Editing a minibinder against a PPOX class F420-dependent oxidoreductase

The target was a PPOX class F420-dependent oxidoreductase from Actinomycetota.

Target sequence: MITDEKYARLTTYTRSGEAKTLPIWLADLGDGTCGFTTWSGSWKAKRLTNDPRVELQASDTRGHINEGSEPLTGTAIIAYDADFVRVRKAIQAKYGFEVTLIRLLVWLKTLFGGGGPSDCAIIITLQD

Starting binder: QKFPDLVDIKIAADAFRIFAYNEADETGPEDVELTEEEYEEIYIKMLKEMIKEVKKSKMSKETKEFLIYLLQSLLEYFEKELEKLKEKAAQ

Backbone model:
């Protein structure tokens, strides 16, 4: 299961079909889907609003594909409110301490005039 | 000791990279493509700014010391990583 891997490289697509990649946290949601949280104004959220196709592949945080991993294709939706909370909890359960560190970093950024916290979730259904 | 090893520095650095990718995707231009070395330089710049802001803040002395210790530890880690990348590129 790709959700057994610590990190994954997410691929999303622009209107012109150009692939954009970044490493993400990824959690199993217990219903056959997986996901992570983000800001609704982010580029990945904007791209998924236009084109819901995604690829996921196990990686490190530098985006280097883990040896022997295979790319998986799927589709994503953007979810809010209760679904956002559910995904946030799944991420916190999987990454525990790292979530605390990230929350601290985000909090520091907002104190100094930066952006705000995540407000939505990307929920991914993978194809077999 | 004042600040025990609460966090494996590699784990903390990985979390910081995820944080930084999200910041770039949230606040930066879409068409930016950066090398691995350029990302490491960005992490160092971000950490230096965060340390500066913590020092200027109204937080308690104890909180500032902890945050600076954490941020400085990450900064030193990424400075070594950048040095490794530069040595590899020079070969």
């Amino acid at each position: 299961m790709i959700t057994d891997e610590k990190y994954a490289r997410l691929t999303t697509y622009t209107r012109s079909g150009e692939a954009k990649t970044l490493p993400i946290w990824l959690a199993d949601l217990g219903d056959g889907t997986c996901g992570f949280t983000t800001w609704s104004g982010s580029w990945k959220a904007k791209r998924l609003t236009n084109d819901p196709r995604v690829e996921l592949q196990a990686s490190d945080t530098r985006g280097h594909i883990n040896e022997g991993s295979e790319p998986l294709t799927g589709t994503a939706i953007i979810a809010y409110d209760a679904d956002f909370v559910r995904v946030r909890k799944a991420i916190q359960a999987k990454y525990g301490f790292e979530v605390t560190l990230i929350r601290l970093l985000v909090w520091l950024k907002t104190l100094f005039g930066g952006g705000g916290p995540s407000d939505c979730a990307i929920i991914i259904t993978l194809q077999d | 000791q004042k600040f025990p090893d609460l966090v494996d520095i590699k784990i903390a650095a990985d979390a910081f990279r995820i944080f930084a990718y999200n910041e770039a995707d949230e606040t930066g231009p879409e068409d930016v493509e950066l090398t691995e070395e350029e990302y490491e330089e960005i992490y160092i710049k971000m950490l230096k700014e965060m340390i500066k802001e913590v020092k200027k803040s109204k937080m308690s002395k104890e909180t500032k010391e902890f945050l600076i210790y954490l941020l400085q530890s990450l900064l030193e880690y990424f400075e070594k990583e950048l040095e490794k990348l530069k040595e590899k590129a020079a070969q």

All structures and effects described here were computed, and none was measured in an experiment.

1. The first candidate carried p.Asp14Asn + p.Glu26Gln. Binder Asp14 lay against target Tyr7 and hydrogen-bonded to target Thr61, while binder Glu26 rested on target Trp39. Predicted binding was improved, and this candidate became the current lead. Both amides kept these contacts, perhaps because they preserved shape while shedding charges that are costly to bury.

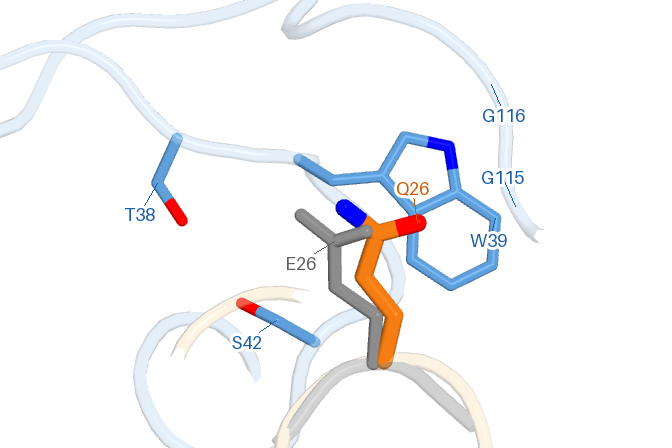
The p.Glu26Gln edit near target Trp39 and Ser42, with the old side chain gray, the new one orange and target residues blue. Only one of the repeated predictions is pictured each time, with dashes for its possible hydrogen bonds; the text follows the consensus of the predictions, so the two can differ.

2. In p.Ile18Leu + p.Glu30Pro, the first edit replaced a helix residue nestled among target Pro23, Ile24, Trp25, Thr61 and Ile102. Binder Glu30, in a loop, touched target Trp43 and formed a salt bridge with target Arg47. The calculation disfavored the pair. Leucine exchanged Ile102 for target Tyr7, and proline kept Trp43 but lost the salt bridge. Either change could have been responsible.

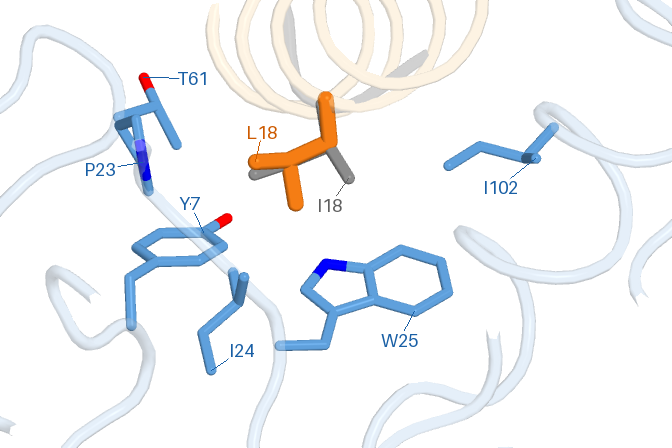
The p.Ile18Leu edit among target Tyr7, Pro23, Trp25 and Ile102.

3. Next came p.Leu6Val + p.Glu30Tyr + p.Glu81Lys. Binder Leu6 had no lasting contact, whereas Glu30 paired with target Arg47 and Glu81 with target Arg62. This candidate was predicted to bind much more weakly. None of the new side chains engaged the target consistently, so losing both salt bridges was a plausible cause.

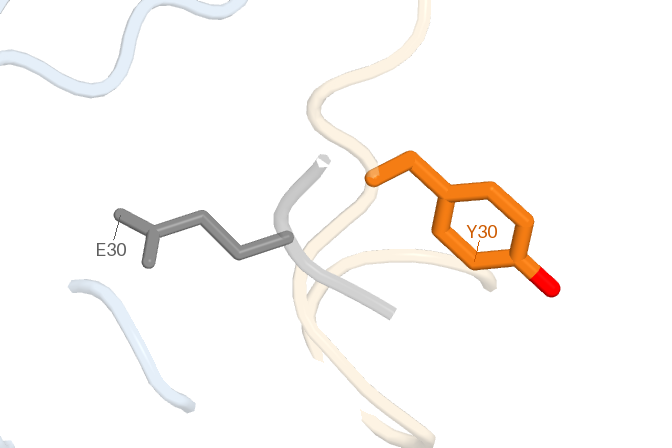
The p.Glu30Tyr edit, with the old binder overlaid on the new pose and no target residue near enough to draw.

4. The edits p.Phe3Leu + p.Tyr21Arg + p.Glu30Pro changed a binder residue with no regular partner, the glutamate beside target Trp43 and Arg47, and a tyrosine that lay on target Pro23 and hydrogen-bonded to the backbone of target Thr61. Predicted binding was reduced. Binder Arg21 touched target Leu22 and Pro23 and bonded instead to the backbone of target Thr21, which may have been a poor substitute. Proline again gave up Arg47.

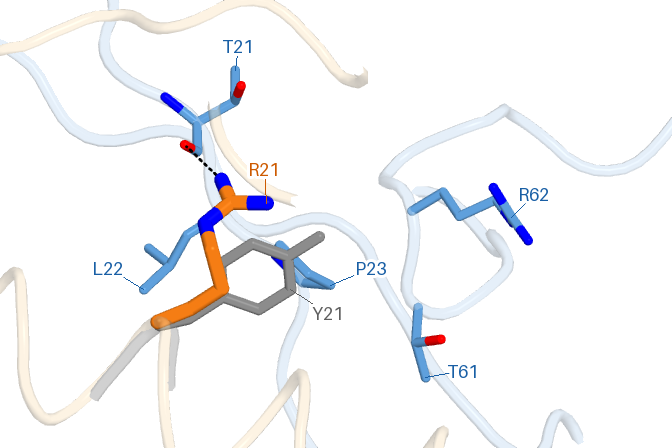
The p.Tyr21Arg edit beside target Thr21, Leu22, Pro23 and Thr61.

5. With p.Tyr21Val + p.Glu30Trp + p.Glu53Met, the binder tyrosine at target Pro23 and Thr61 was replaced, along with the glutamates at target Trp43 and Phe112. The edits were predicted to destabilize the complex. Methionine retained Phe112, but valine could not make the Thr61 hydrogen bond, and the new tryptophan left target Trp43 and Arg47 for Leu22. Nonpolar contact apparently did not repay the lost polar bonds.

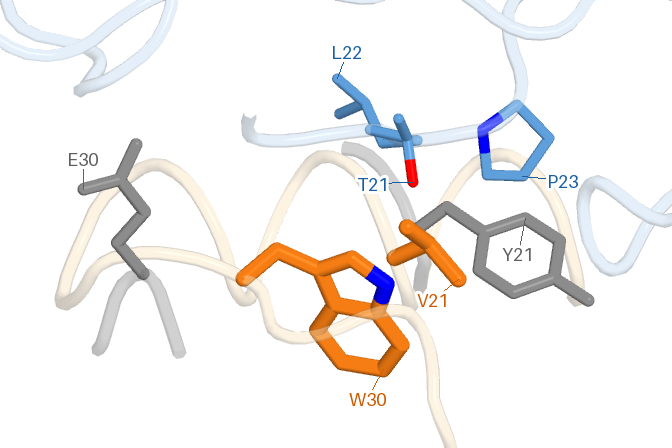
The p.Glu30Trp and p.Tyr21Val edits near target Thr21, Leu22 and Pro23, with the old binder overlaid on the new pose.

6. This candidate combined p.Ala15Gln + p.Asp31Gly + p.Glu36Gln. Binder Ala15 sat against target Glu98, Asp31 paired with target Lys20 near Glu18, and Glu36 bound target Arg62 and His64. The calculation strongly disfavored it. Binder Gln15 hydrogen-bonded to target Tyr7, Trp25 and Glu98, but the other edits removed two salt bridges and the His64 bond. Crowding may have contributed, since binder Ile18 left target Ile102.

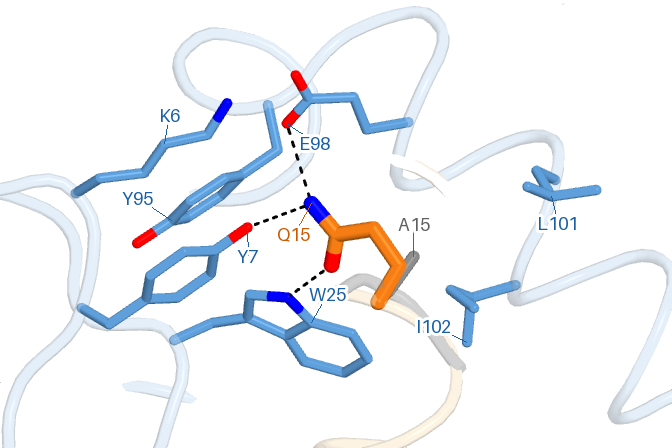
The p.Ala15Gln edit among target Tyr7, Trp25, Glu98 and Ile102.

7. Three edits fell in the binder's second helix: p.Glu36Asp + p.Tyr39Trp + p.Glu49Arg. Only Glu36 had consistent partners, target Arg62 and His64. The candidate was predicted to bind more tightly and became the current lead. The shorter aspartate kept the His64 hydrogen bond but released Arg62, and the other two residues still made no lasting contact. Elsewhere, binder Asn22 and Gln26 gained contacts with target Trp39, and binder Tyr21 with target Thr61. Better seating of the first helix may explain the gain, though no single edit could be credited.

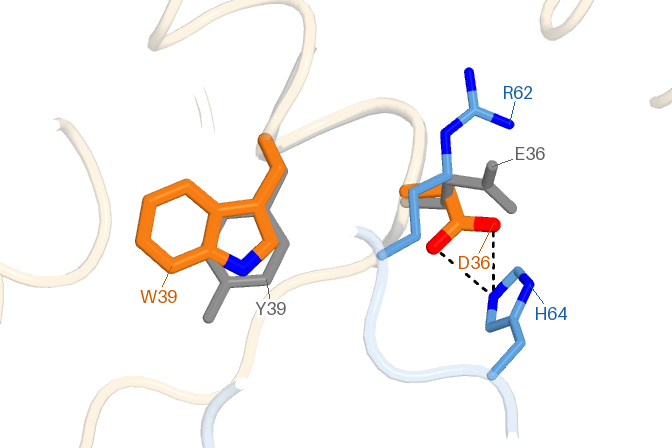
The p.Glu36Asp and p.Tyr39Trp edits, shown with target Arg62 and His64.

8. The pair p.Ala15Phe + p.Phe19Trp enlarged two binder side chains. Ala15 only grazed target Trp25, Glu98, Leu101 and Ile102, while Phe19 lay along target Ile102, Leu105, Val106 and Lys109. Predicted binding fell. The new phenylalanine reached target Tyr7 and Tyr95, but the tryptophan lost Leu105, and binder Tyr21 parted from target Thr61. The added bulk probably disturbed a close fit.

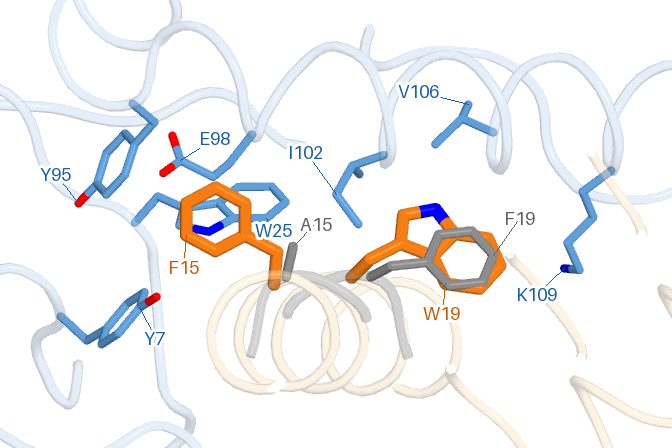
The p.Ala15Phe and p.Phe19Trp edits against target Trp25, Tyr95, Ile102 and Val106.

9. Before p.Asp36Met + p.Glu53Val + p.Leu85Glu, these binder positions touched target His64, Phe112 and Arg62, respectively. The resulting candidate was predicted to bind more weakly. Valine added target Leu111, but methionine traded the His64 hydrogen bond for contact with Arg62, which the new glutamate scarcely reached. The missing hydrogen bond was one possible cause.

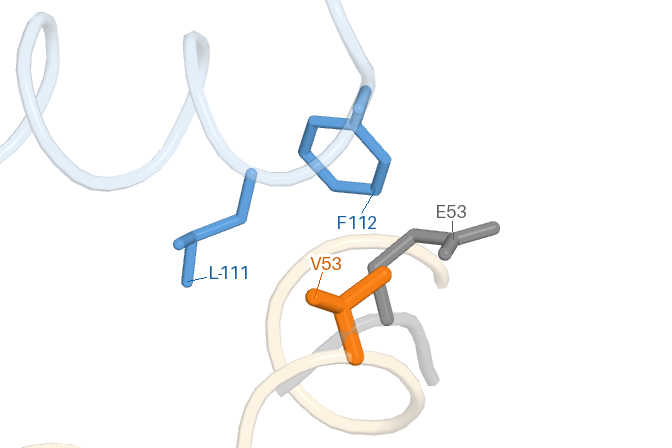
The p.Glu53Val edit beside target Leu111 and Phe112.

10. The combination p.Ala15Asn + p.Glu30Pro + p.Leu67Asn altered the binder alanine near target Trp25, the glutamate paired with target Arg47, and a leucine resting on target Leu104 and Leu108. Predicted binding was greatly reduced. Binder Asn15 hydrogen-bonded to target Tyr7 and Trp25, but the Arg47 and Leu108 contacts disappeared, and binder Phe19 lost target Ile102 and Val106. A larger residue at position 15 may again have displaced its neighbors.

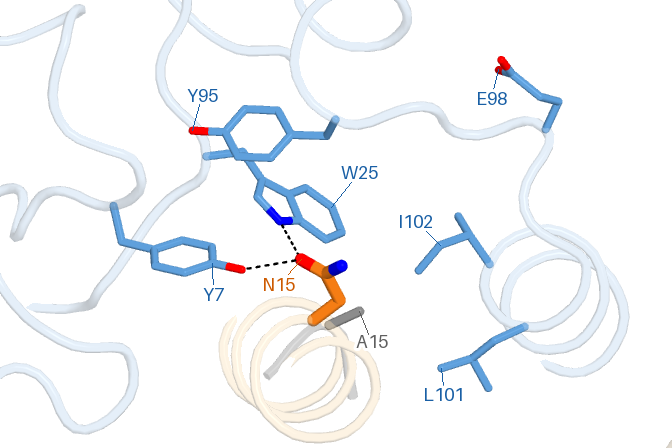
The p.Ala15Asn edit near target Tyr7, Trp25 and Ile102.

11. In p.Ala12Leu + p.Glu30Pro, a binder alanine that brushed target Leu101 was changed together with the glutamate at target Trp43 and Arg47. Predicted binding was essentially unchanged. Leucine settled against Leu101, and proline kept only Trp43. Either the salt bridge was dispensable or the new packing offset its loss.

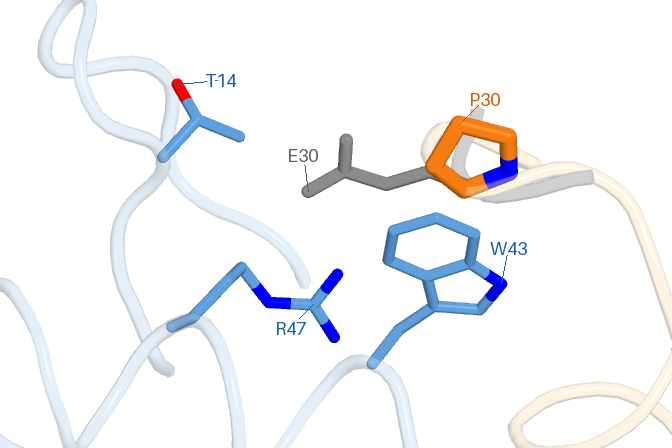
The p.Glu30Pro edit near target Thr14, Trp43 and Arg47.

12. The next pair was p.Asn14Pro + p.Glu30Pro. Binder Asn14 touched target Tyr7 and hydrogen-bonded to target Thr61, and Glu30 met target Trp43 and Arg47. The complex was predicted to be destabilized. Binder Pro14 hardly reached its partners, and binder Arg17 also lost its hydrogen bond to Thr61. Since Pro30 had been tolerated in candidate 11, the helix-disrupting Pro14 was the likelier cause.

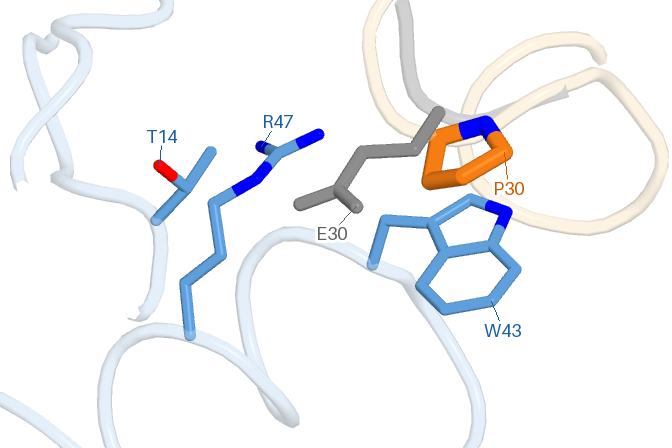
The p.Glu30Pro edit with target Trp43 and Arg47.

13. The edits p.Glu23Tyr + p.Leu67Asn replaced a binder glutamate skimming target Trp39 and Lys109 and the leucine on target Leu104 and Leu108. The calculation showed no clear preference. Tyrosine lay against Lys109, while asparagine retained only Leu104. With Asn67 and Pro30 each tolerated in one setting, Asn15 became the main suspect for candidate 10.

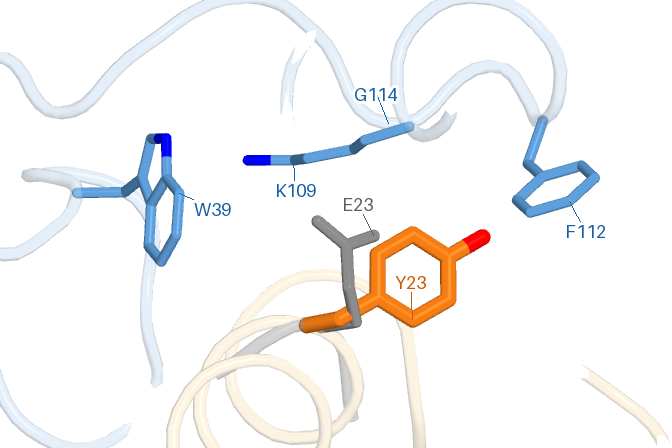
The p.Glu23Tyr edit near target Trp39, Lys109 and Phe112.

14. For p.Ile18Met + p.Val54Ala, the original binder residues were the isoleucine among target Pro23, Ile24, Trp25, Thr61 and Ile102 and a valine just reaching target Leu108 and Phe112. Predicted binding stayed about the same. Alanine touched Leu108, and methionine exchanged Ile102 for target Tyr7, just as leucine had. The contacts therefore did not explain why candidate 2 had fared worse.

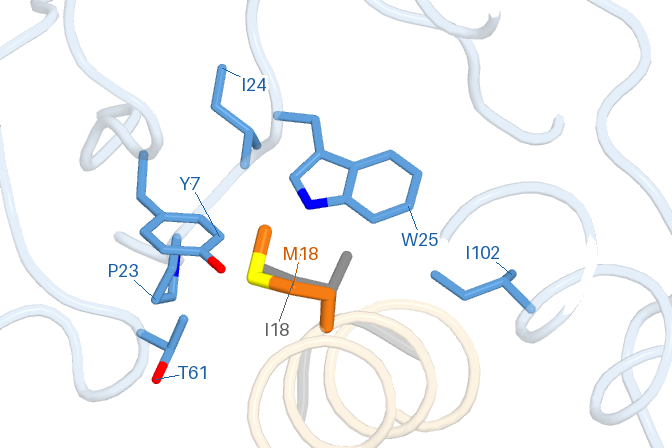
The p.Ile18Met edit among target Tyr7, Pro23, Trp25 and Ile102.

15. Both binder glutamates replaced in p.Glu40Arg + p.Glu81Val formed salt bridges with target Arg62. The edits were predicted to destabilize the complex severely. Valine made no lasting contact, and the new arginine put a positive charge beside Arg62. Attraction had probably given way to repulsion.

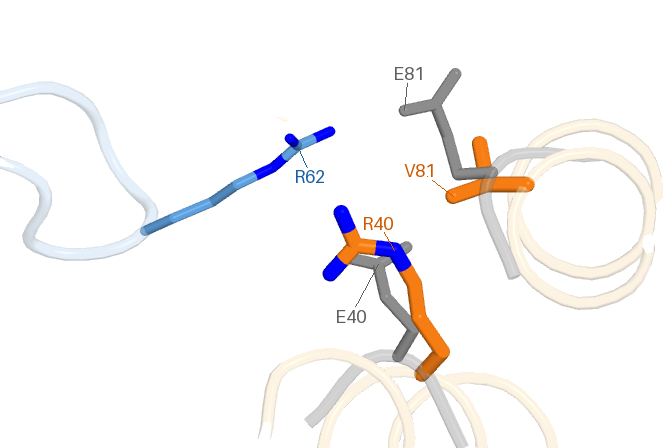
The p.Glu40Arg and p.Glu81Val edits around target Arg62.

16. The pair p.Tyr21Arg + p.Glu40Met changed the binder tyrosine at target Pro23 and Thr61 and one acidic partner of target Arg62. It was disfavored by the calculation. Arginine held only Pro23, and methionine found no regular partner. Both losses resembled those in earlier disfavored candidates, so either could have mattered.

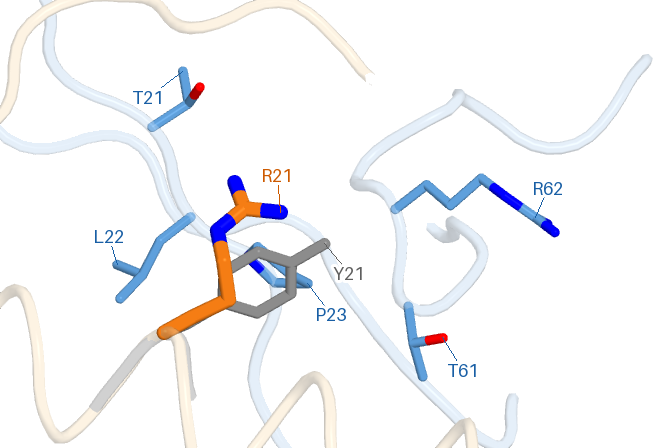
The p.Tyr21Arg edit near target Pro23, Thr61 and Arg62.

17. In p.Ile11Thr + p.Glu23Tyr, binder Ile11 had rested on target Glu98, and binder Glu23 had lightly touched target Trp39 and Lys109. Predicted binding showed little change. Threonine kept Glu98 and tyrosine again lay on Lys109, suggesting that both positions allowed some variety.

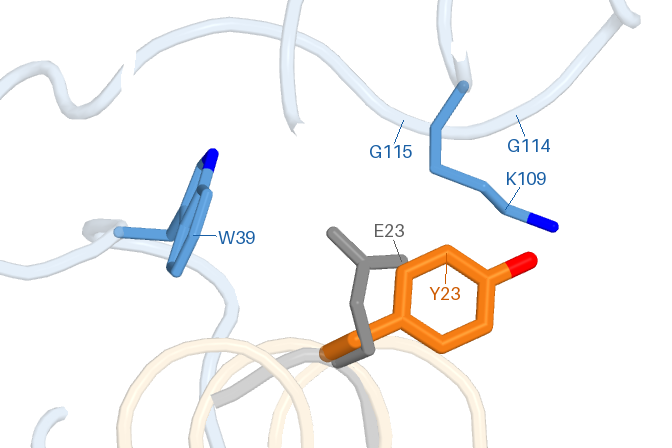
The p.Glu23Tyr edit beside target Trp39 and Lys109.

The best design overall was candidate 7, carrying p.Asp14Asn + p.Glu26Gln + p.Glu36Asp + p.Tyr39Trp + p.Glu49Arg. It was predicted to bind more tightly than the starting binder, with a confidently modelled interface.

Final binder: QKFPDLVDIKIAANAFRIFAYNEADQTGPEDVELTDEEWEEIYIKMLKRMIKEVKKSKMSKETKEFLIYLLQSLLEYFEKELEKLKEKAAQ

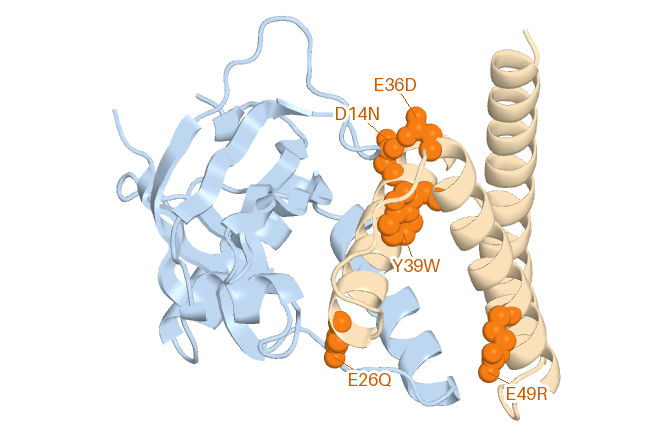
The final complex, with the target pale blue, the binder pale orange and side chains that differ from the start as orange spheres.

The predictions favored a binder whose first helix carried most of the interface. Its nonpolar Ile18 and Phe19 covered target Trp25, Ile102 and Leu105, with a small alanine beside them at position 15. Binder Asn14 and Tyr21 hydrogen-bonded to target Thr61, and the neutral amides Asn22 and Gln26 met target Trp39. Binder Asp25, never edited, paired with target Lys44 and Arg47. From the other helices, the calculation favored acidic Glu40 and Glu81 facing target Arg62, and Asp36 bonding to target His64.

Because edits always came in groups, these preferences remained inferences. The predictions argued against enlarging binder Ala15, replacing Tyr21, putting proline at position 14 or an aromatic residue at position 30, and removing the acids around target Arg62 or adding positive charge there.